# Substitutions in a minibinder modelled against a Thermorudis Holliday junction resolvase

The starting design was an 81-residue minibinder with a series of β-strands followed by a helix, and modelling did not place it reliably on its target, a Holliday junction resolvase from Thermorudis. All structures and outcomes here came from computation, not from an assay.

Target sequence: MSWKDVERAVARRLGGQRVPVSGRAGQPDVVHPWLAIEVKHRRSLPRWLLSALAQARAAAQPGQLPVAVLHEHGQRYRDALVVLRLADFEEWFGPLGGGDA

Starting design: SPVEGSFVVVVLLGNGRSWTVVDTARLEDDGRVRTLPREVRRNGASSSSESAEERRDRREAAELARAAAEALLRLRAARRQ

This is the structural model for those sequences.
């Protein structure tokens, strides 16, 4: 599966459209009504991050949004990262568009 | 009906080399933070007392969890308008 297929799948799930551009700087990978989306595809993600998300999801009761917050020493609180699974994001904001990926 | 806006937040603190899970907290949709009970069987019965450093880390984690929850609630409110 190519990374362009990944971008199309993400676009469908979020209700946006992939931008088929070449050479345009500053253009997001997926055009969306209220999200500026950059998709990164990697062979693997850090296991500690996936484990943290799994821990949050296992602790969540129905209706609770599981998230991980990453804060590095010296970083302002406002610059910390909020990380959640795409499926959990979709649950928080409801159906965003096509459901098949 | 499900409690809307509630969160479970796992906070990781980094020191440039590694990331350590500090806390798991439930955040209510009104912004209150409740620390979930720690798993008691981890590493076999550590001391029940909390060090000053552990207390500071927990406070920092709670503040971060609250900030994240507030940002998500504001975003959802803006989208509902």
């Amino acid at each position: 599966m190519s990374w362009k297929d990944v971008e199309r799948a993400v676009a469908r799930r979020l209700g946006g459209q992939r931008v088929p551009v070449s050479g345009r700087a500053g253009q997001p990978d997926v055009v969306h009504p209220w999200l500026a989306i950059e998709v990164k595809h990697r062979r693997s993600l850090p296991r500690w991050l996936l484990s943290a998300l799994a821990q949050a999801r296992a602790a969540a009761q129905p209706g609770q949004l599981p998230v991980a917050v990453l804060h590095e020493h010296g970083q302002r609180y406002r610059d910390a990262l909020v990380v959640l699974r795409l499926a959990d994001f979709e649950e928080w904001f409801g159906p965003l568009g096509g459901g098949d990926a | 009906s499900p409690v809307e806006g509630s969160f479970v937040v796992v906070v990781l603190l980094g020191n440039g080399r590694s990331w350590t899970v500090v806390d798991t907290a439930r955040l209510e949709d009104d912004g209150r933070v409740r620390t979930l009970p720690r798993e008691v069987r981890r590493n076999g019965a550590s001391s029940s007392s909390e060090s000053a450093e552990e207390r500071r880390d927990r406070r920092e984690a709670a503040e971060l969890a609250r900030a994240a929850a507030e940002a998500l609630l504001r975003l959802r409110a803006a989208r509902r308008q």

Every substitution was made in the binder. Each mutant was compared with the parent sequence, meaning the best design up to that point.

## 1. A68M + R79E

Once A68M + R79E was in the sequence, predicted affinity was lower. The substitutions lengthened a small side chain and reversed a charge, both in the binder's helix. Neither parent nor mutant docked reliably, so the loss could not be traced to a contact or to either change.

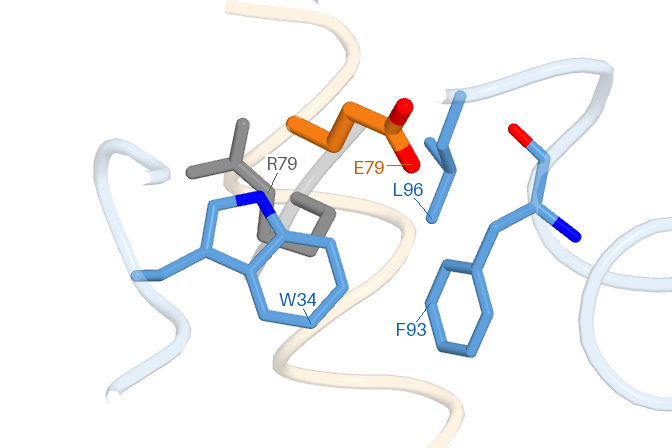
R79E near target Trp34, Phe93 and Leu96, with the old side chain in gray, the new one in orange and target residues in blue. Throughout, dashed lines are the polar contacts of just the one model drawn; the text follows the consensus of the predictions, so the two can differ.

## 2. E39P

The E39P mutant was expected to bind on par with the parent sequence. Pro39, in the binder's fourth strand, only grazed target Gln55. Proline removes a backbone hydrogen-bond donor and often disturbs strands, but neither that nor the lost charge had an evident cost.

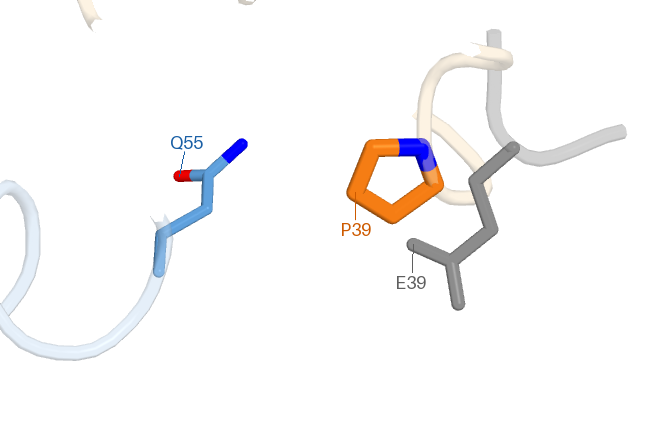
E39P beside target Gln55.

## 3. V10F + V21L

In the model, V10F + V21L left the binder no better or worse at binding. Phe10, in the first strand, lay against target Gln55 and Ala56 and formed backbone hydrogen bonds with target Val67 and Val69. Leu21, in the second strand, made no persistent contact. The backbone bonds suggested strand pairing between the proteins, which does not in itself require an aromatic side chain.

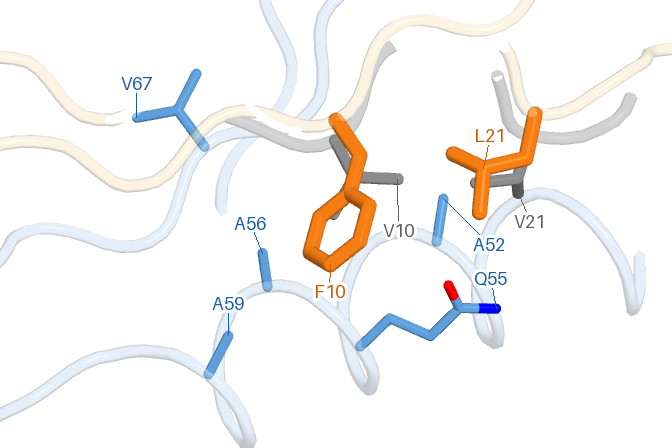
V10F + V21L, with target Ala52, Gln55, Ala56, Ala59 and Val67.

## 4. G14S + L64T

With G14S + L64T, the predicted interaction was undisturbed. Ser14 replaced a flexible glycine in a binder loop, and Thr64 put a smaller, more polar residue in the helix. The placement remained uncertain, so the result showed only that the pair was tolerated.

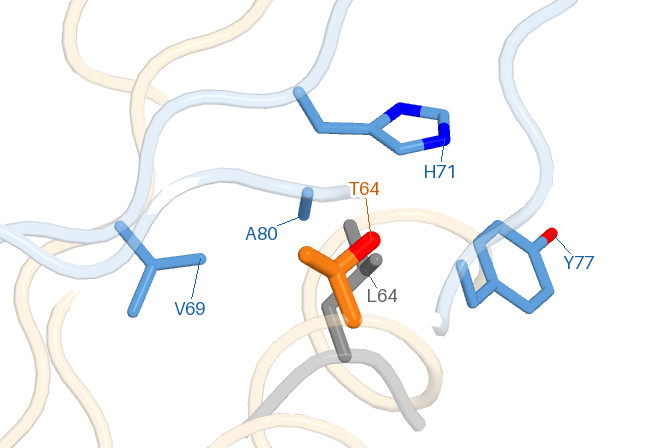
L64T near target Val69, His71, Tyr77 and Ala80.

## 5. L72M + R79I

In terms of predicted binding, the L72M + R79I mutant was impaired. In the binder's helix, a branched leucine became a flexible methionine and an arginine lost its charge. No dependable contacts explained the result. Both mutants lacking Arg79 had now fared worse, but each carried another substitution.

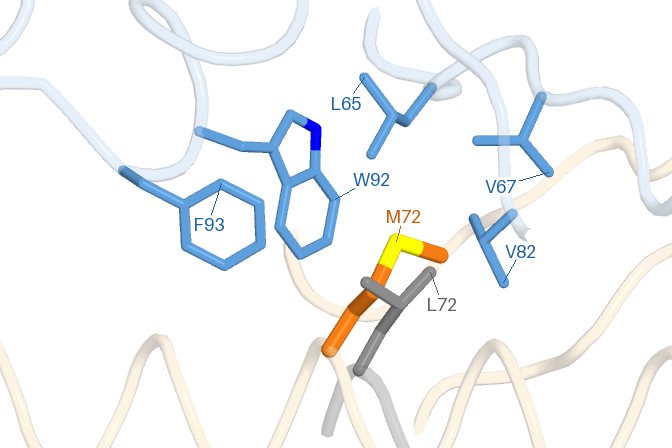
L72M near target Leu65, Val67, Val82, Trp92 and Phe93.

## 6. A68E + L72V

The A68E + L72V mutant was predicted to bind less tightly than the parent sequence. The changes, one helical turn apart, added a charge and shortened a hydrophobic side chain. Either could have weakened a nonpolar face of the binder's helix, although the docking was too uncertain to confirm this.

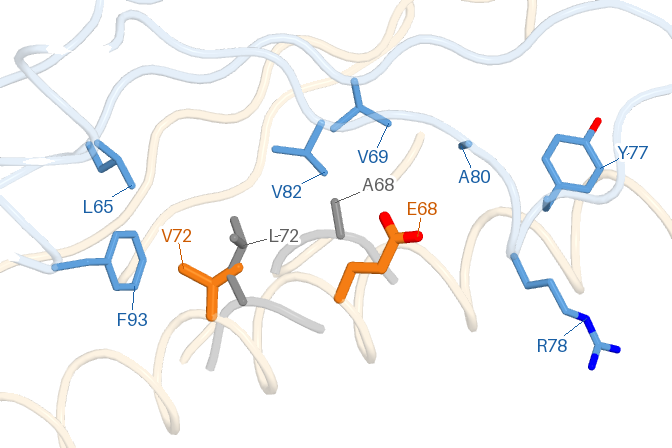
A68E + L72V, with target residues including Leu65, Val69, Tyr77, Val82 and Phe93.

## 7. E54D

With E54D in the sequence, computed affinity was unchanged. The substitution shortened a side chain early in the binder's helix while keeping its negative charge. This conservative change left the binding mode unresolved.

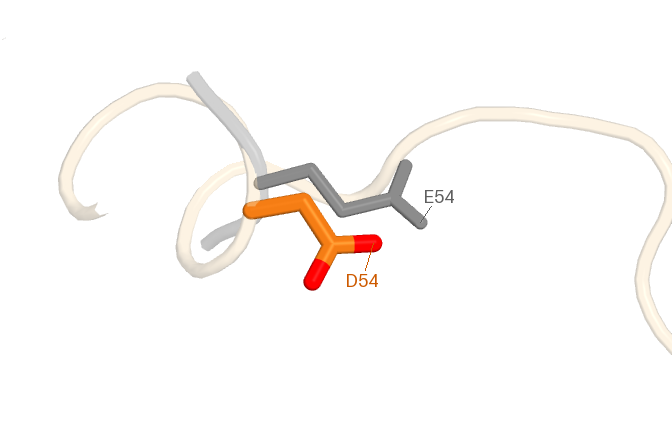
E54D, with no target residue close enough to be drawn.

## 8. F7I

The F7I mutant was predicted to bind about as well as the parent sequence. Isoleucine kept this position in the binder's first strand hydrophobic and is well suited to β-structure. The ring appeared dispensable at this stage, though neither version had a trustworthy placement.

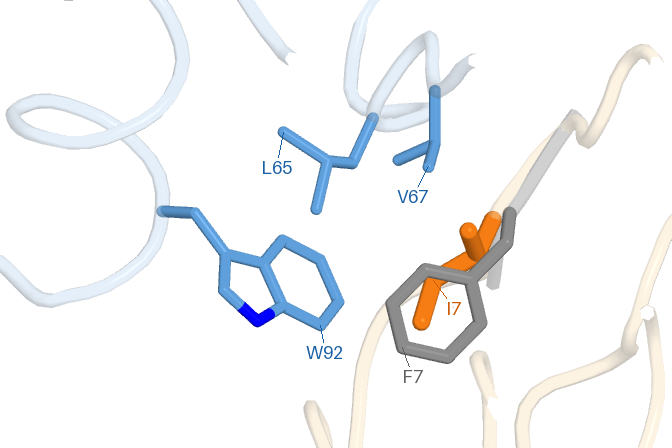
F7I near target Leu65, Val67 and Trp92.

## 9. L72Y

In the model, L72Y appeared to leave the binder worse at binding the target. This mutant isolated helix position 72, which lay tentatively near target Leu65, Val67, Val82, Trp92 and Phe93. A bulky ring with a polar hydroxyl may have fitted that hydrophobic patch less well than leucine, but no firm contacts established this.

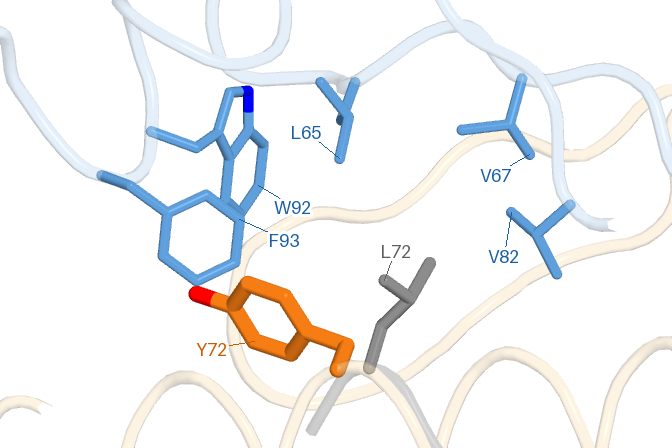
L72Y near target Leu65, Val67, Val82, Trp92 and Phe93.

## 10. V9I + L73P

Owing to V9I + L73P, the modelled interaction was undermined. Ile9 was a modest enlargement in the binder's first strand, whereas Pro73 put a residue that breaks backbone hydrogen bonding inside the helix. Proline was the likelier cause on chemical grounds, but the changes were not separated and the complex stayed poorly defined.

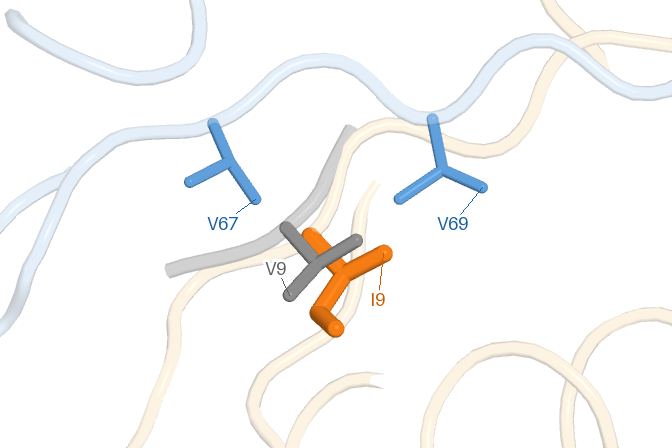
V9I near target Val67 and Val69.

## 11. L64R

The L64R mutant was impaired in predicted binding. This helix position lay near target Val69, His71, Tyr77 and Ala80, although the placement was unreliable. Since threonine had been tolerated alongside G14S, arginine's length or charge was a more plausible problem than the loss of leucine.

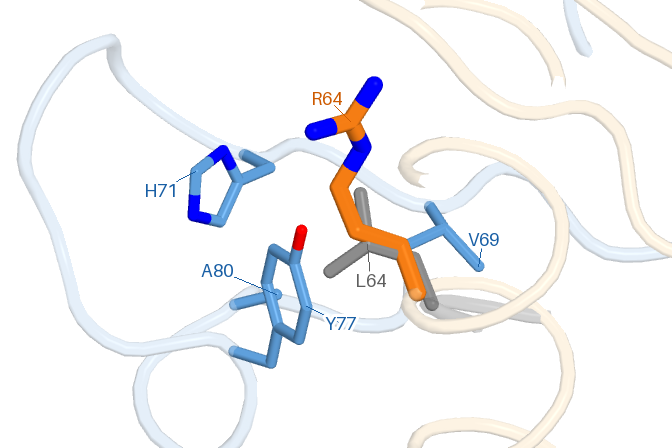
L64R near target Val69, His71, Tyr77 and Ala80.

## 12. A68E

Taken alone, A68E was expected to make the binder hold the target less tightly than the parent sequence did. It could therefore have accounted for the loss in mutant 6 without L72V. The uncertain model put binder position 68 near target Val69, Tyr77 and Val82. Both glutamate and the earlier methionine are larger than alanine, so limited room was one possible explanation, with burial of a charge an added cost here.

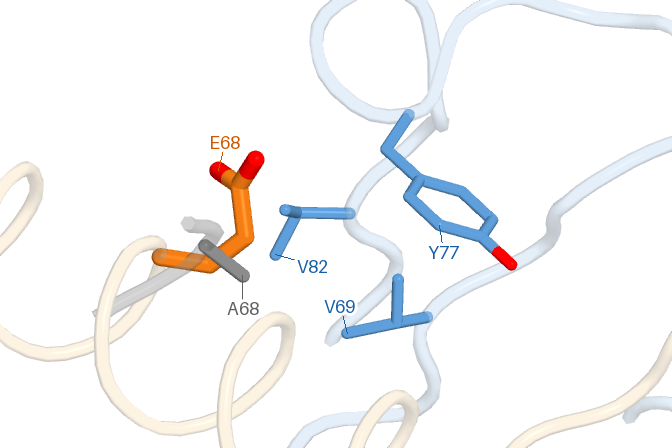
A68E near target Val69, Tyr77 and Val82.

## 13. L75F

Once L75F was introduced, predicted affinity stayed about the same. The substitution enlarged a side chain late in the binder's helix while keeping it hydrophobic. The ring was tolerated but did not settle how the binder docked.

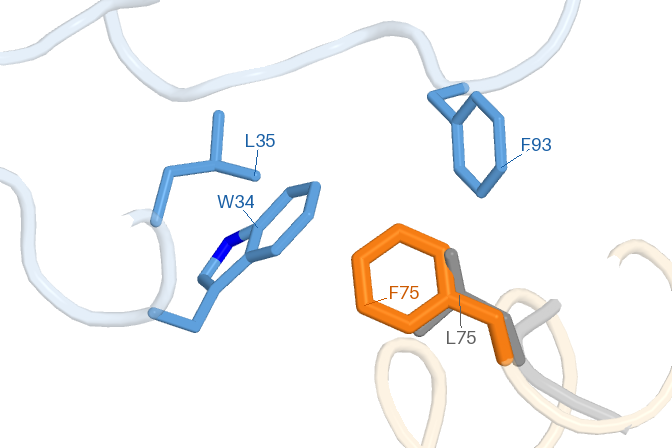
L75F near target Trp34, Leu35 and Phe93.

## 14. R76A

The R76A mutant was expected to show binding comparable to that of the parent sequence. Ala76, in the binder's helix, rested against target Phe93, while the parent offered no reliable contacts for comparison. A long, positively charged side chain was apparently not required here at this stage.

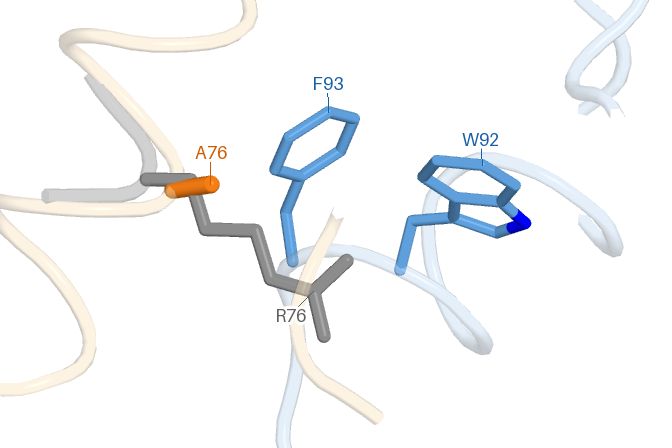
R76A beside target Trp92 and Phe93.

## 15. F7L + L72F

In the model, F7L + L72F left the binder poorer at binding. The pair removed a ring from the first strand and added one to the helix, without yielding a dependable placement. The neutral F7I and unfavorable L72Y results pointed toward Phe72, though only by inference. Every mutant that replaced Leu72, whether with a smaller, similar or larger residue, had fared worse, suggesting a preference for leucine's shape.

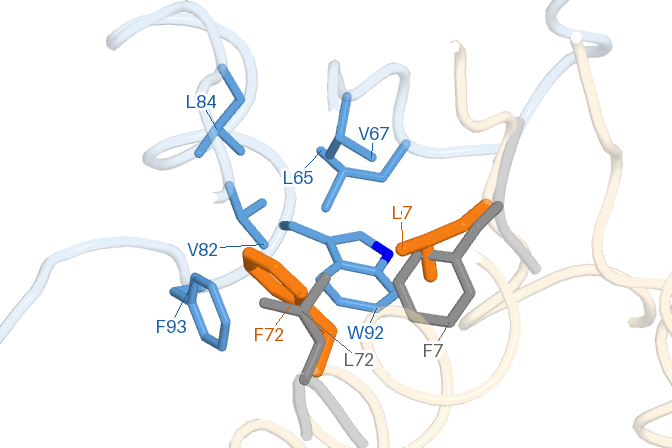
F7L + L72F, with target Leu65, Val67, Val82, Leu84, Trp92 and Phe93.

## 16. L13E + L64A

With L13E + L64A, the computed interaction was undisturbed. Glu13, at the end of the binder's first strand, hydrogen-bonded to and lay against target His71, which Ala64 in the helix also touched. These contacts brought no net gain. As with threonine, a small residue at position 64 was tolerated in a double mutant.

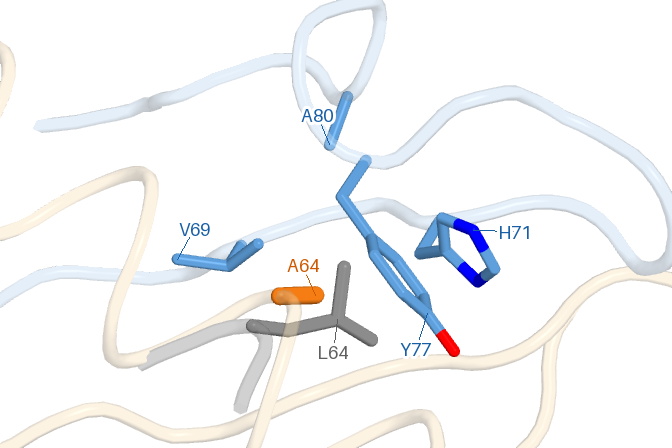
L64A near target Val69, His71, Tyr77 and Ala80.

## 17. V33F

In predicted binding, the V33F mutant was improved, and it became the parent sequence. Phe33, in the binder's third strand, had no lasting contact with the target, so direct interactions did not explain the gain. The larger hydrophobic side chain may have improved packing within the binder and helped it present its binding surface.

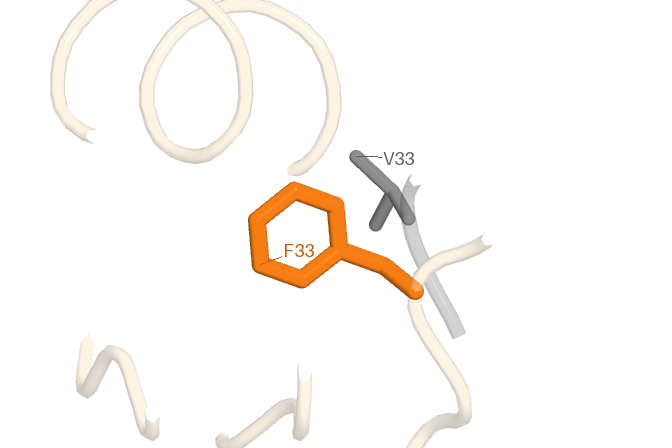
V33F, with no target residue close enough to be drawn.

## 18. V8A + E60Q

The V8A + E60Q mutant was predicted to bind more tightly than the parent sequence and was carried forward, with V33F retained. In the binder's first strand, Val8 had packed against target Ala56, Ala59, Ala60 and Gln64. Ala8 touched only Ala60 among these, but kept the backbone hydrogen bonds to target Leu65 and Val67. In the binder's helix, Gln60 lay against target Tyr77 as Glu60 had, and added a hydrogen bond to target His71. Elsewhere, binder Arg26 lost its hydrogen bonds to target Gln64 and the backbone of Ala59.

A smaller residue may have eased the fit against the alanine-rich target helix, and a neutral amide may have been easier to bury than a carboxylate. Neither substitution was tested alone.

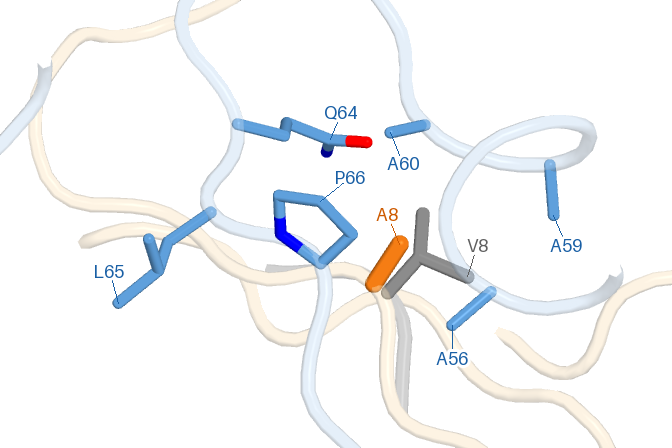
V8A beside target Ala56, Ala59, Ala60, Gln64, Leu65 and Pro66.

## 19. R38F

Once R38F was added, predicted affinity was far higher, and the substitution was kept. Neither Arg38 nor Phe38, in the binder's fourth strand, was in steady contact with the target, yet the interface shifted. Binder Leu72 gained packing against target Trp92 and a hydrogen bond to it through the Leu72 backbone. Binder Leu12 lost contact with target Ala52, binder Trp19 left target Trp48, and binder Gly14 lost its backbone hydrogen bond to target His73. The effect was presumably indirect, with the ring perhaps stabilizing the binder in a shape that seated its helix better.

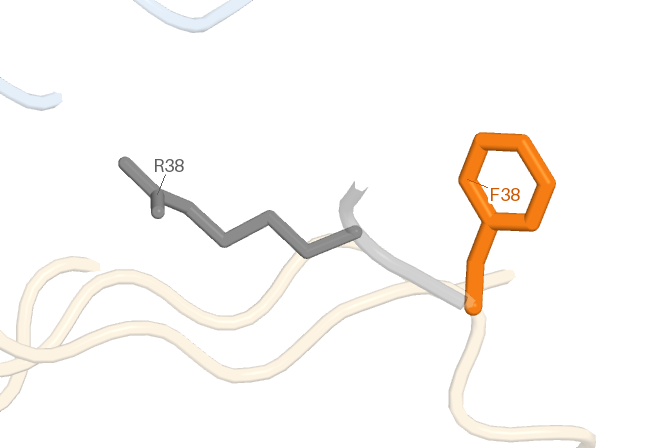
R38F, with the old binder laid onto the new pose and no target residue close enough to be drawn.

## The final design and what the predictions favor

The best design combined V8A + V33F + R38F + E60Q. It was predicted to bind far better than the starting design, and its interface was modelled with confidence.

Final design: SPVEGSFAVVVLLGNGRSWTVVDTARLEDDGRFRTLPFEVRRNGASSSSESAEERRDRRQAAELARAAAEALLRLRAARRQ

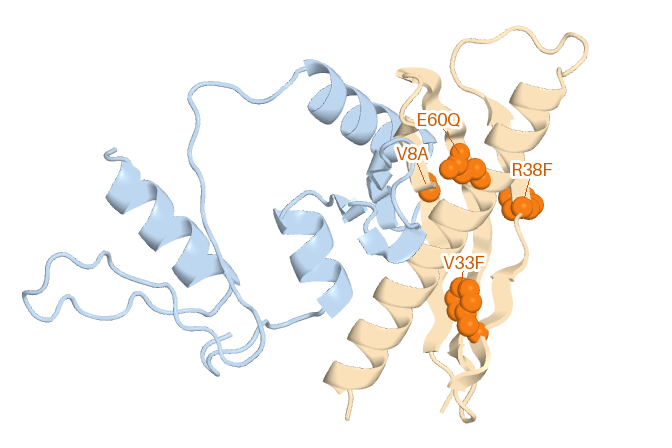
The whole final complex, with the target in pale blue, the binder in pale orange and the side chains that differ from the start as orange spheres.

The predictions favored a binder that pairs a strand with the target's Leu65–His71 strand. Binder Ser6, Ala8, Val10, Leu12 and Gly14 supplied the backbone hydrogen bonds, and the side chains along this stretch were mostly nonpolar. Ala8 and Val10 faced the target helix running from Ala52 to Ala60, and Leu12 met target Trp48 and Leu70. On the other face, binder Phe7 packed against target Leu65 and Trp92, while Val9 and Val11 met target Val69. At the edge, binder Ser6 and Asn43 hydrogen-bonded to target Gln64 and Gln55, respectively.

The binder's helix covered aromatic residues. Its Gln60, Glu63 and Leu64 lay against target Tyr77, with Glu63 providing a hydrogen bond, although the bond from Gln60 to target His71 was no longer seen. Binder Leu72, Leu73 and Arg76 packed on target Trp92, Leu75 on Phe93, and Arg79 on Trp34 and Phe93.

The predictions thus favored keeping alanine at binder position 68 and leucine at 72 and, on evidence from double mutants only, a small residue at 8, glutamine at 60 and arginine at 79. Phenylalanine was favored at 33 and 38, where it helped without steadily touching the target. The substitutions to avoid, all tested before the binder docked reliably, were arginine at 64, glutamate at 68, tyrosine at 72 and, less certainly, other replacements at 68 and 72 or proline within the helix.